Questions about an antibody against a fungal DRBM domain

The target is a DRBM domain-containing protein from the Auriculariales, possibly just one domain of it. Its site comprises several strands and the adjoining loops, with part of a helix.

Target sequence: MTNGIDRGNPSEQYAMLLHNELQRRGCLNALRWDDTPNGVRHAPAWFSICYINNVEYGRCVSLTKQAARNEAARQALRQLGWNV

The binder is an antibody Fv, with heavy chain (HC) and light chain (LC) each numbered sequentially.

Starting design: VH: QVQLPESGPRLVKPSETLSLTCSVSGESITDSNYYWTWIRQHPGKGLEWIGNIDHSGSTDYSPSLKTRLTISIDTSKNQFYLRLNSATAADTAVYYCARLSVWDTSSGIKLKFMDVWGQGTTVTVSS VL: DIVMTQSPLSLPVTPGEPASISCRSSQSRVLFKISPELDWYLQKPGQSPQLLIYLTSIRYSGVPDRFSGSGSGTYFTLKISRVEAEDVGVYYCMQSEQYPFTFGQGTKVEIK

Co-folded model of the target and the binder:
Amino acid sequence: MTNGIDRGNPSEQYAMLLHNELQRRGCLNALRWDDTPNGVRHAPAWFSICYINNVEYGRCVSLTKQAARNEAARQALRQLGWNV
Amino acid sequence: QVQLPESGPRLVKPSETLSLTCSVSGESITDSNYYWTWIRQHPGKGLEWIGNIDHSGSTDYSPSLKTRLTISIDTSKNQFYLRLNSATAADTAVYYCARLSVWDTSSGIKLKFMDVWGQGTTVTVSS
Amino acid sequence: DIVMTQSPLSLPVTPGEPASISCRSSQSRVLFKISPELDWYLQKPGQSPQLLIYLTSIRYSGVPDRFSGSGSGTYFTLKISRVEAEDVGVYYCMQSEQYPFTFGQGTKVEIK
């Protein structure tokens, strides 16, 4: 539980929050995504890796690209210690 | 429907070679998205991965078995094989073959999971 | 070799109640290398293992949505939101990040 303030649906917002915080810090150009779809062969899924200055800060497999990116971004925000 | 029946002798004498066949049906063994896997299960250790082979014959072996282990493939018969030399009582187990799905990602990471398993065959190593 | 440690090893359950099984990796220095390459298998009595959850959280085709997987780094969890009688058997986690692939010891789930 964050310090008494409940945020909306975090699973849909973390990639946007990471993007916006990097932009506020003047570092948006450091953000890079590597997204790989698994197509239709077995079960559809996306693998996303979040890089900041070419250092990995998060990775996730999820049913959608946005869900994978949001969880990878959550990992990145946590590692960076950013309360956005 | 993909099926992976295992076959071979159920009793092997100590020091002899344990030999098993996995017959793949319902798909071609040459599909580059799959590796073909042997796993065994015995009560003292649970499930143990033995090794993989792809359609080109490239193998990955468990280090603990590598010196005694050969996995091979015959794409014309749609089969792959296990040979384990110098069998001992510790090789008594249920042996499974399995299909290993391999997802090549754009980062170069290969994500892997075993999605189809055979029914298993029991091999006993005993005098 | 990466050692996978499951807890609990025996899990008596009452139908309709939730259940949770954990799986922990011995590799602390390479936390991100295991995630997401952690899979869950169920071996029902008298059957071969079957895939439930692959790549940490993705349900395999035909697996009921009462099963869910989560985790990252070295710690992973399989949850069953409402256990049913058909869910009995031995649950195994497996890491597929590096060879040799290694399984947890198994968690035997049974109706109490």
């Amino acid at each position: 539980m964050t310090n008494g303030i409940d945020r909306g649906n975090p699973s849909e917002q973390y990639a946007m929050l990471l993007h916006n915080e990097l932009q506020r810090r003047g570092c948006l150009n450091a953000l890079r995504w590597d997204d790989t779809p698994n197509g239709v062969r077995h079960a559809p899924a996306w693998f996303s890796i979040c890089y900041i200055n070419n250092v990995e800060y998060g990775r996730c497999v999820s049913l959608t690209k946005q869900a994978a990116r949001n969880e990878a971004a959550r990992q990145a925000l946590r590692q960076l210690g950013w309360n956005v | 429907q993909v099926q992976l029946p295992e076959s071979g002798p159920r009793l092997v004498k100590p020091s002899e070679t344990l030999s098993l066949t996995c017959s793949v049906s319902g798909e071609s063994i040459t599909d580059s998205n799959y590796y073909w896997t042997w796993i065994r299960q015995h009560p003292g250790k649970g499930l143990e991965w033995i090794g993989n082979i792809d359609h080109s014959g490239s193998t990955d072996y468990s280090p603990s078995l590598k010196t005694r282990l050969t996995i091979s493939i015959d794409t014309s018969k749609n089969q792959f094989y296990l040979r384990l030399n110098s069998a001992t009582a510790a090789d008594t187990a249920v042996y499974y073959c399995a299909r290993l799905s391999v997802w090549d990602t754009s980062s170069g990471i290969k994500l892997k999971f075993m999605d189809v398993w055979g029914q298993g065959t029991t091999v006993t190593v005993s005098s | 070799d990466i050692v996978m440690t499951q807890s609990p090893l025996s899990l008596p359950v009452t139908p309709g109640e939730p259940a949770s099984i954990s799986c922990r990796s011995s590799q602390s220095r390479v936390l991100f290398k295991i995630s997401p390459e952690l899979d869950w298998y169920l071996q029902k009595p008298g059957q071969s293992p079957q895939l439930l959850i692959y790549l940490t959280s993705i349900r395999y085709s035909g697996v009921p949505d009462r099963f869910s997987g989560s985790g990252s780094g070295t710690y992973f969890t399989l949850k069953i939101s409402r256990v049913e009688a058909e869910d009995v058997g031995v649950y195994y986690c497996m890491q597929s990040e590096q060879y040799p692939f290694t399984f947890g010891q198994g968690t035997k789930v049974e109706i109490k």

At the start, HC Trp103 in CDR-H3 lies against target residues including Pro37, Phe47 and Val61, with the light chain alongside. All structures and binding effects here are computed, and none is measured. Each mutant is made from, and compared with, the best design so far, the incumbent.

Please excuse the basic question, but what does HC S106P do to affinity for the target? It reduces predicted affinity. This CDR-H3 serine hydrogen-bonds to target Asp34 and Thr36, and its backbone also bonds to Thr36. Proline has neither a hydroxyl nor a backbone NH, which may be why the mutant cannot be placed reliably on the target.

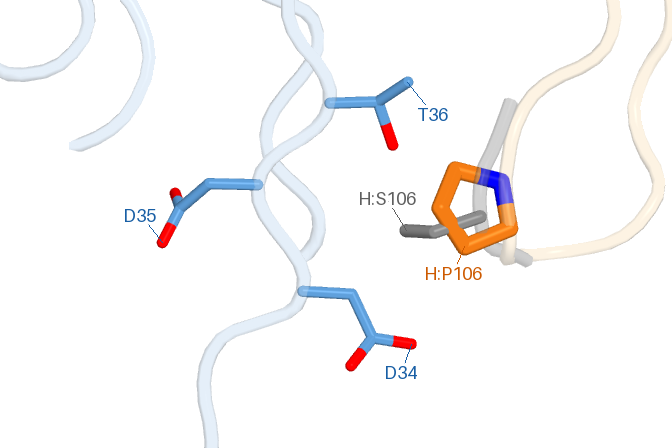
HC S106P is shown with the old side chain gray, the new one orange, and target Asp34, Asp35 and Thr36 blue. Only one of the repeated predictions is pictured each time, with dashes for its possible hydrogen bonds; the description keeps to bonds found in a majority of the models.

Does HC T105V/LC I58V leave binding unchanged? No, predicted binding goes down. HC Thr105 rests on target Thr36 and Phe47, and LC Ile58, in CDR-L2, on target Val61, Ser62 and Leu63. One replacement removes a hydroxyl and the other shortens a hydrophobic side chain. The resulting complex is uncertain, and either could be responsible.

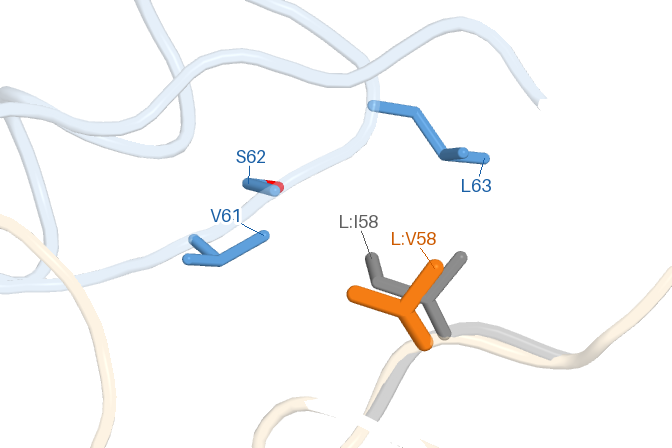
LC I58V is overlaid on the incumbent's pose beside target Val61, Ser62 and Leu63.

Assume HC S107F/LC S35Y is introduced. Is binding predicted to drop? Yes, it is. HC Ser107 in CDR-H3 grazes target Asp34, Thr36, Phe47 and Ile49, while LC Ser35 in CDR-L1 just reaches target Arg59. Aromatic rings may be too bulky for these margins, though there is no dependable structure to confirm that.

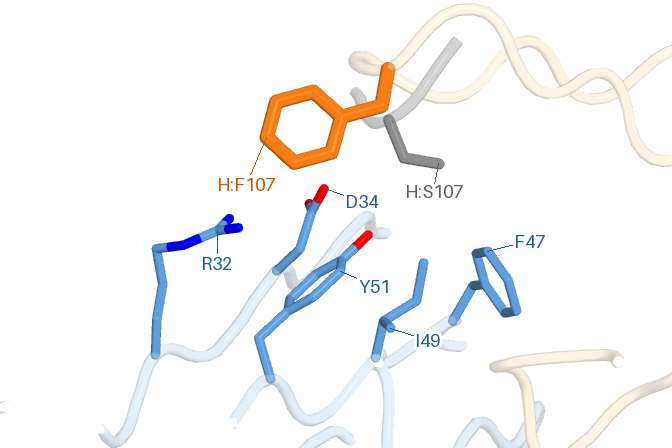
HC S107F is overlaid on the incumbent's pose near target Asp34, Phe47 and Ile49.

What does LC L55R do to affinity? It lowers the computed affinity. LC Leu55, in CDR-L2, makes a hydrophobic contact with target Val61. Arginine brings a long, charged side chain to a partner that cannot compensate the charge, a plausible reason why no clear binding mode emerges.

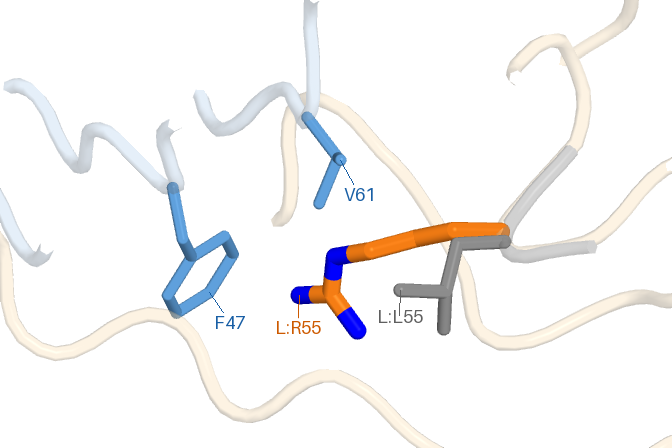
LC L55R is superimposed on the incumbent's pose with target Phe47 and Val61.

Does LC S35N leave binding as it is? No, modelled binding falls. The serine only brushes target Arg59, yet with asparagine, also polar but somewhat larger, the antibody's placement becomes doubtful. So faint a contact does not explain the loss.

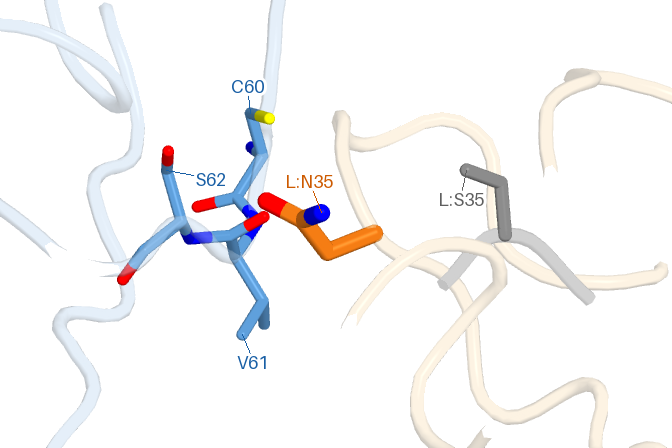
LC S35N is laid onto the incumbent's pose beside target Cys60, Val61 and Ser62.

Suppose we make HC S107Y. Is binding expected to drop? Yes, it is expected to drop. Here an aromatic ring alone replaces the serine that skirts target Asp34, Thr36, Phe47 and Ile49, and no trustworthy complex results. Together with the earlier phenylalanine mutant, this suggests limited room at this point in CDR-H3.

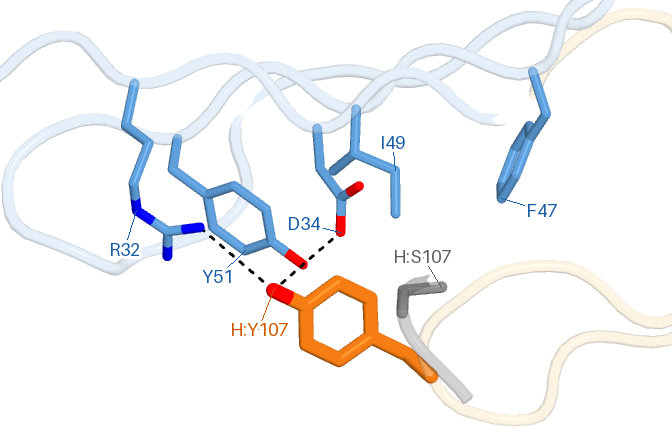
HC S107Y is shown with target Arg32, Asp34, Phe47, Ile49 and Tyr51.

What happens to affinity with HC D31N/LC S35P? It is predicted to fall. HC Asp31, in CDR-H1, forms a salt bridge with target Arg41, which neutral asparagine cannot keep. Proline, meanwhile, restricts the CDR-L1 backbone near target Arg59. The mutant's contacts are unresolved, and we cannot separate the two effects.

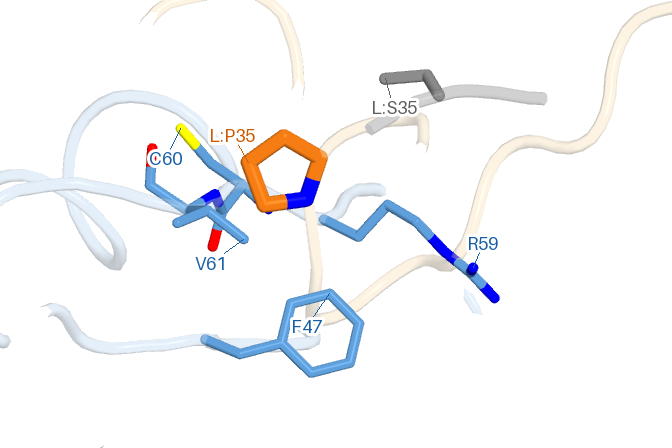
LC S35P is overlaid on the incumbent's pose near target Phe47, Arg59 and Val61.

Does HC S101I leave binding unchanged? No, predicted binding goes up. The serine, in CDR-H3, has no lasting contact with the target, whereas isoleucine packs against Val40 in a target loop, pairing two branched hydrophobic side chains.

The antibody also shifts. HC Asn33 now meets target Val40, HC Phe113 meets target Ala43, and LC Tyr54 hydrogen-bonds to that alanine's backbone. In exchange, HC Leu111 leaves target Phe47, and LC Pro36 leaves target Phe47 and Val61. The hold on the loop appears to outweigh the packing lost on the strands, and this mutant becomes the incumbent.

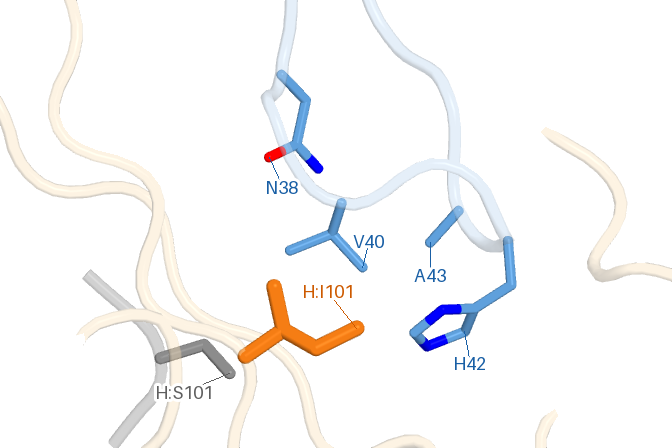
HC S101I is shown with target Asn38, Val40, His42 and Ala43.

Assume LC S35V/Y54L is introduced. Is binding predicted to drop? Yes, and by a lot. In the shifted complex, LC Ser35 touches target Val61 and hydrogen-bonds to its backbone. LC Tyr54, a framework residue, rests on target Ala43 and bonds to the backbone of Ala43 and Pro44. Neither new side chain can form such bonds, which may explain why the mutant finds no convincing fit.

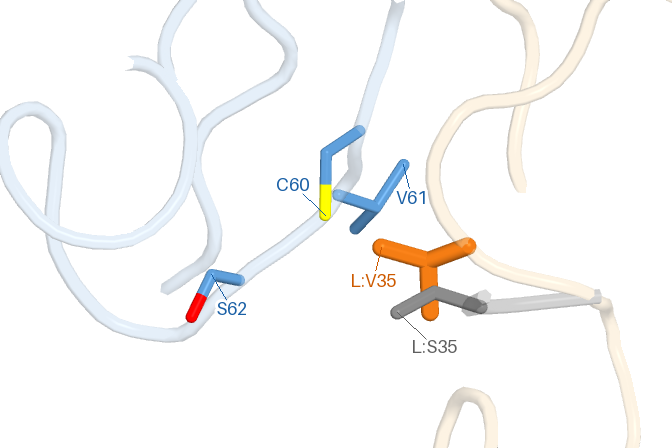
LC S35V is superimposed on the incumbent's pose with target Cys60, Val61 and Ser62.

Another basic question: what does HC W103Y/LC E37L do to affinity? It raises predicted affinity. HC Trp103 covers target Thr36, Pro37, Asn38, Ala45, Trp46, Phe47 and Val61, and hydrogen-bonds to the backbone of Pro37. Tyrosine keeps the packing on Thr36, Pro37, Asn38 and Ala45, and bonds instead to the backbone of Thr36, Ala45 and Phe47. Its hydroxyl can both donate and accept, which seems to suit these strands.

LC position 37, in CDR-L1, makes no consistent contact here as glutamate or leucine, though removing its charge could matter too. Both replacements are carried forward.

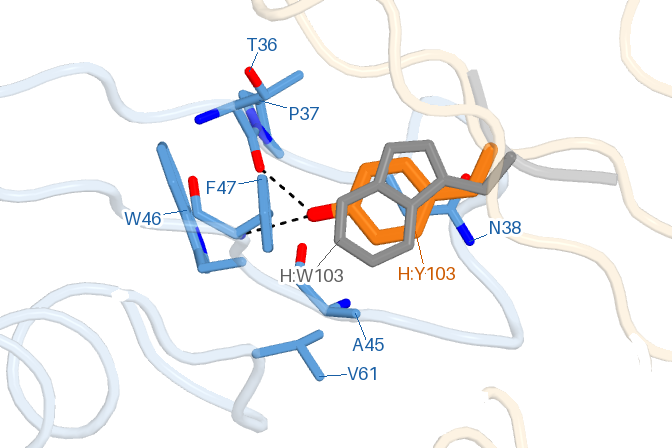
HC W103Y is shown among target Thr36, Pro37, Asn38, Ala45 and Phe47.

Is binding unchanged by LC S35K? No, computed binding goes down sharply. The serine now only grazes target Phe47 and Arg59, and the lysine mutant has no well-defined placement. Repulsion from Arg59 might contribute, but neutral asparagine also loses in the starting design, so size or loop shape is the more general guess.

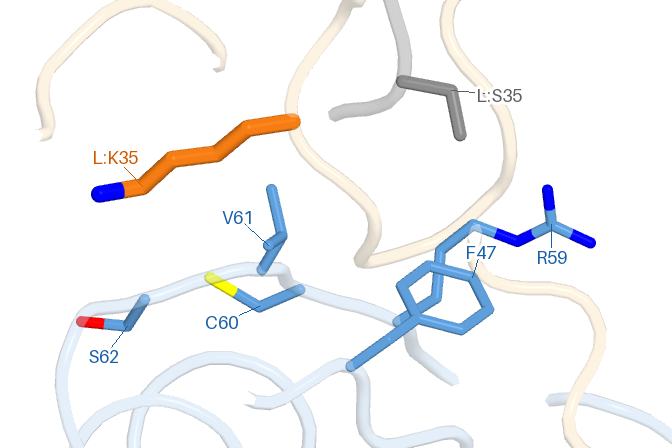
LC S35K is laid onto the incumbent's pose near target Phe47, Arg59 and Val61.

Suppose we introduce HC S106G/LC Y60F. Is binding predicted to drop? Yes, steeply. Glycine removes the hydroxyl that bonds to target Asp34 and Thr36, and makes CDR-H3 more flexible. LC Tyr60, in CDR-L2, lies against target His42, and phenylalanine keeps its ring without the hydroxyl. The new contacts are uncertain and either replacement may hurt, although the earlier proline result also points to HC Ser106.

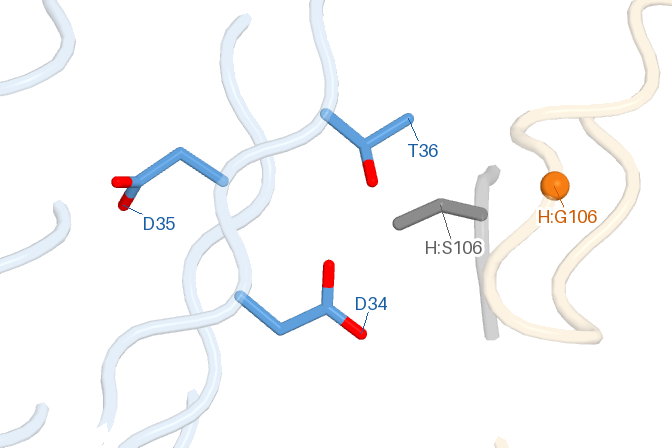
HC S106G is shown with target Asp34, Asp35 and Thr36.

What does HC Y34Q/D115N do to affinity? It greatly reduces modelled affinity. HC Tyr34, in CDR-H1, leans on target Val40, and HC Asp115, in CDR-H3, hydrogen-bonds to target His42. The mutant gives up an aromatic surface and a charged acceptor facing the same loop, and cannot be positioned with confidence. Either loss could loosen that grip.

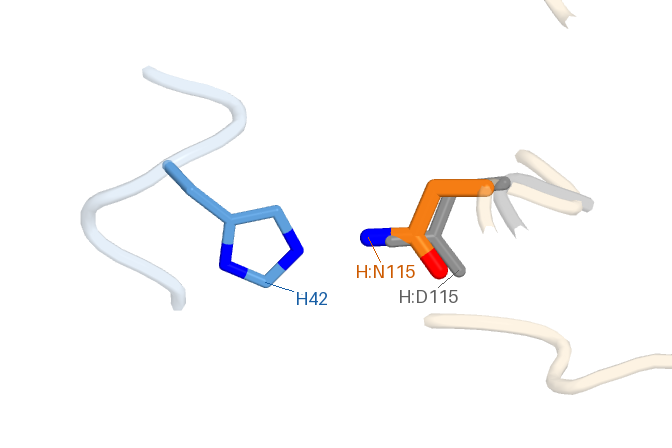
HC D115N is overlaid on the incumbent's pose beside target His42.

Does LC P36R/L38A leave binding unchanged? No, predicted binding goes up. Neither CDR-L1 position keeps a contact with the target, before or after. Elsewhere, HC Leu111 gains packing on target Val61, while HC Thr105 loses it on target Thr36. The benefit is presumably indirect, perhaps through how CDR-L1 supports CDR-H3, and neither replacement can claim it alone. Both join the incumbent.

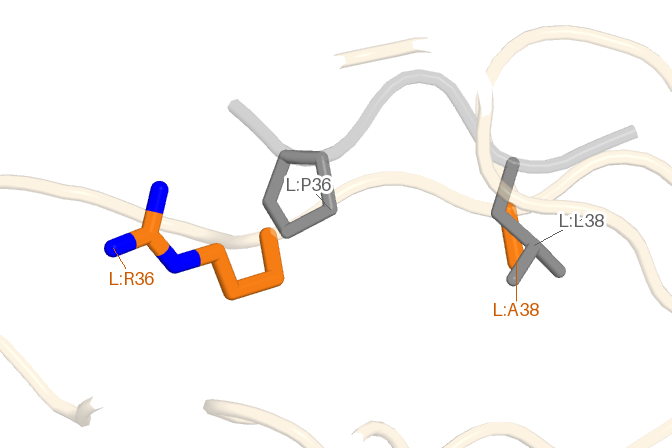
LC P36R/L38A is shown with no target residue near enough to draw.

Assume HC D104F is introduced. Is binding expected to drop? Yes, the prediction is a drop. Aspartate and phenylalanine alike make only glancing contact with target Thr36, so the contacts offer no explanation. The ring may add hydrophobic surface to CDR-H3 with nothing to bury it against.

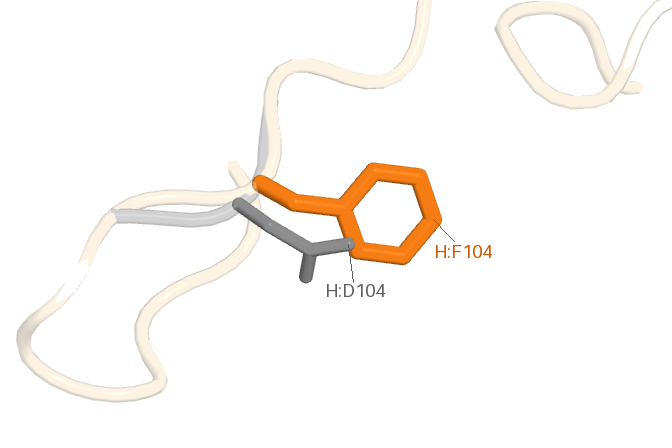
HC D104F is shown without target residues, none being close enough.

What does HC Y103W do to affinity? It reduces predicted affinity. Tryptophan recovers its broad packing, including target Trp46, Phe47 and Val61, and its bond to the Pro37 backbone, but forfeits tyrosine's backbone bonds. HC Thr105 regains target Thr36, and HC Leu111 loses target Val61. This reversal isolates position 103, and suggests that well-placed hydrogen bonds are worth more here than a larger ring. Tyrosine stays.

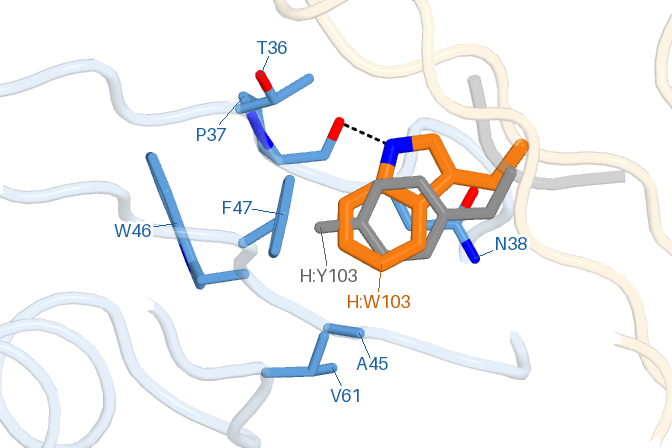
HC Y103W is shown among target Thr36, Pro37, Ala45, Trp46, Phe47 and Val61.

Does HC D104F/K112R leave binding where it is? No, computed binding goes down. HC position 104 again only skims target Thr36, and HC position 112, also in CDR-H3, has no regular target partner as lysine or arginine. Swapping one positive side chain for another does not rescue the phenylalanine, and the contacts leave the loss unexplained.

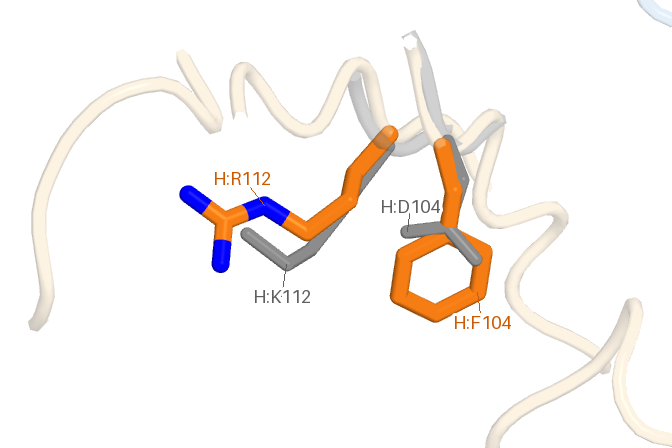
HC D104F/K112R is shown with no target residue within drawing range.

Suppose we make HC M114I. Is binding predicted to drop? No, it is predicted to stay about level. Both side chains are hydrophobic, and neither engages the target steadily from this CDR-H3 position, which may be why the exchange is tolerated. The incumbent keeps its methionine.

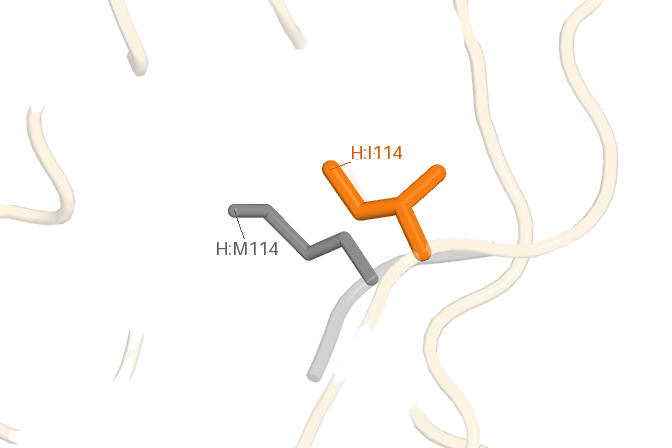
HC M114I is shown with no target residue close enough to include.

The best design overall therefore carries HC S101I/W103Y and LC P36R/E37L/L38A. It is predicted to bind far better than the start, with moderate confidence in the modelled interface.

Final design: VH: QVQLPESGPRLVKPSETLSLTCSVSGESITDSNYYWTWIRQHPGKGLEWIGNIDHSGSTDYSPSLKTRLTISIDTSKNQFYLRLNSATAADTAVYYCARLIVYDTSSGIKLKFMDVWGQGTTVTVSS VL: DIVMTQSPLSLPVTPGEPASISCRSSQSRVLFKISRLADWYLQKPGQSPQLLIYLTSIRYSGVPDRFSGSGSGTYFTLKISRVEAEDVGVYYCMQSEQYPFTFGQGTKVEIK

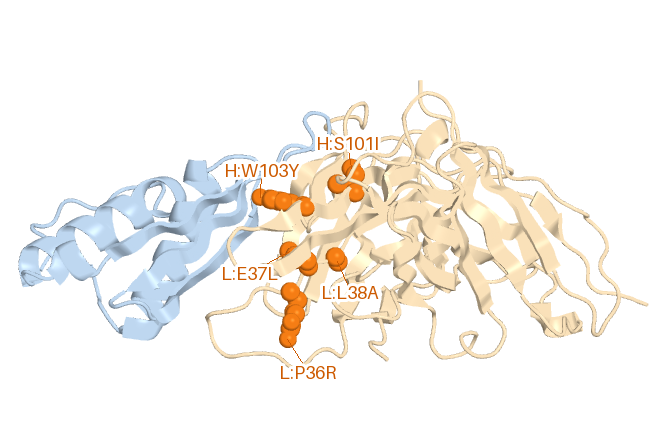
The whole final complex is shown with the target pale blue, the binder pale orange, and side chains that differ from the start as orange spheres.

So what does this target want from a binder? On its strands, the predictions favor hydroxyl groups: tyrosine at HC 103 for the backbone of target Thr36, Ala45 and Phe47, and serine at HC 106 for target Asp34 and Thr36. On its loop, they favor a hydrophobic isoleucine at HC 101 against target Val40. Nearby, HC Phe113 and LC Tyr54 present rings to target Ala43, the tyrosine also bonding to backbone, while HC Arg99 and Asp115 hydrogen-bond to target His42 and LC Tyr60 rests against it.

Target Val61 is modelled with nonpolar company from HC Leu111, LC Leu55 and, in the final complex, LC Leu37, with LC Ile58 on neighboring target Ser62 and Leu63. LC Phe32 extends the interface to target Arg78 and Gln79 on the helix.

The predictions disfavor arginine at LC 55, proline at HC 106, a return to tryptophan at HC 103, and aromatic rings at HC 104 or 107. They also favor keeping the small serine at LC 35, since every mutant that alters it fares worse, and the arginine and alanine pair at LC 36 and 38, which appears to help without a steady target contact of its own.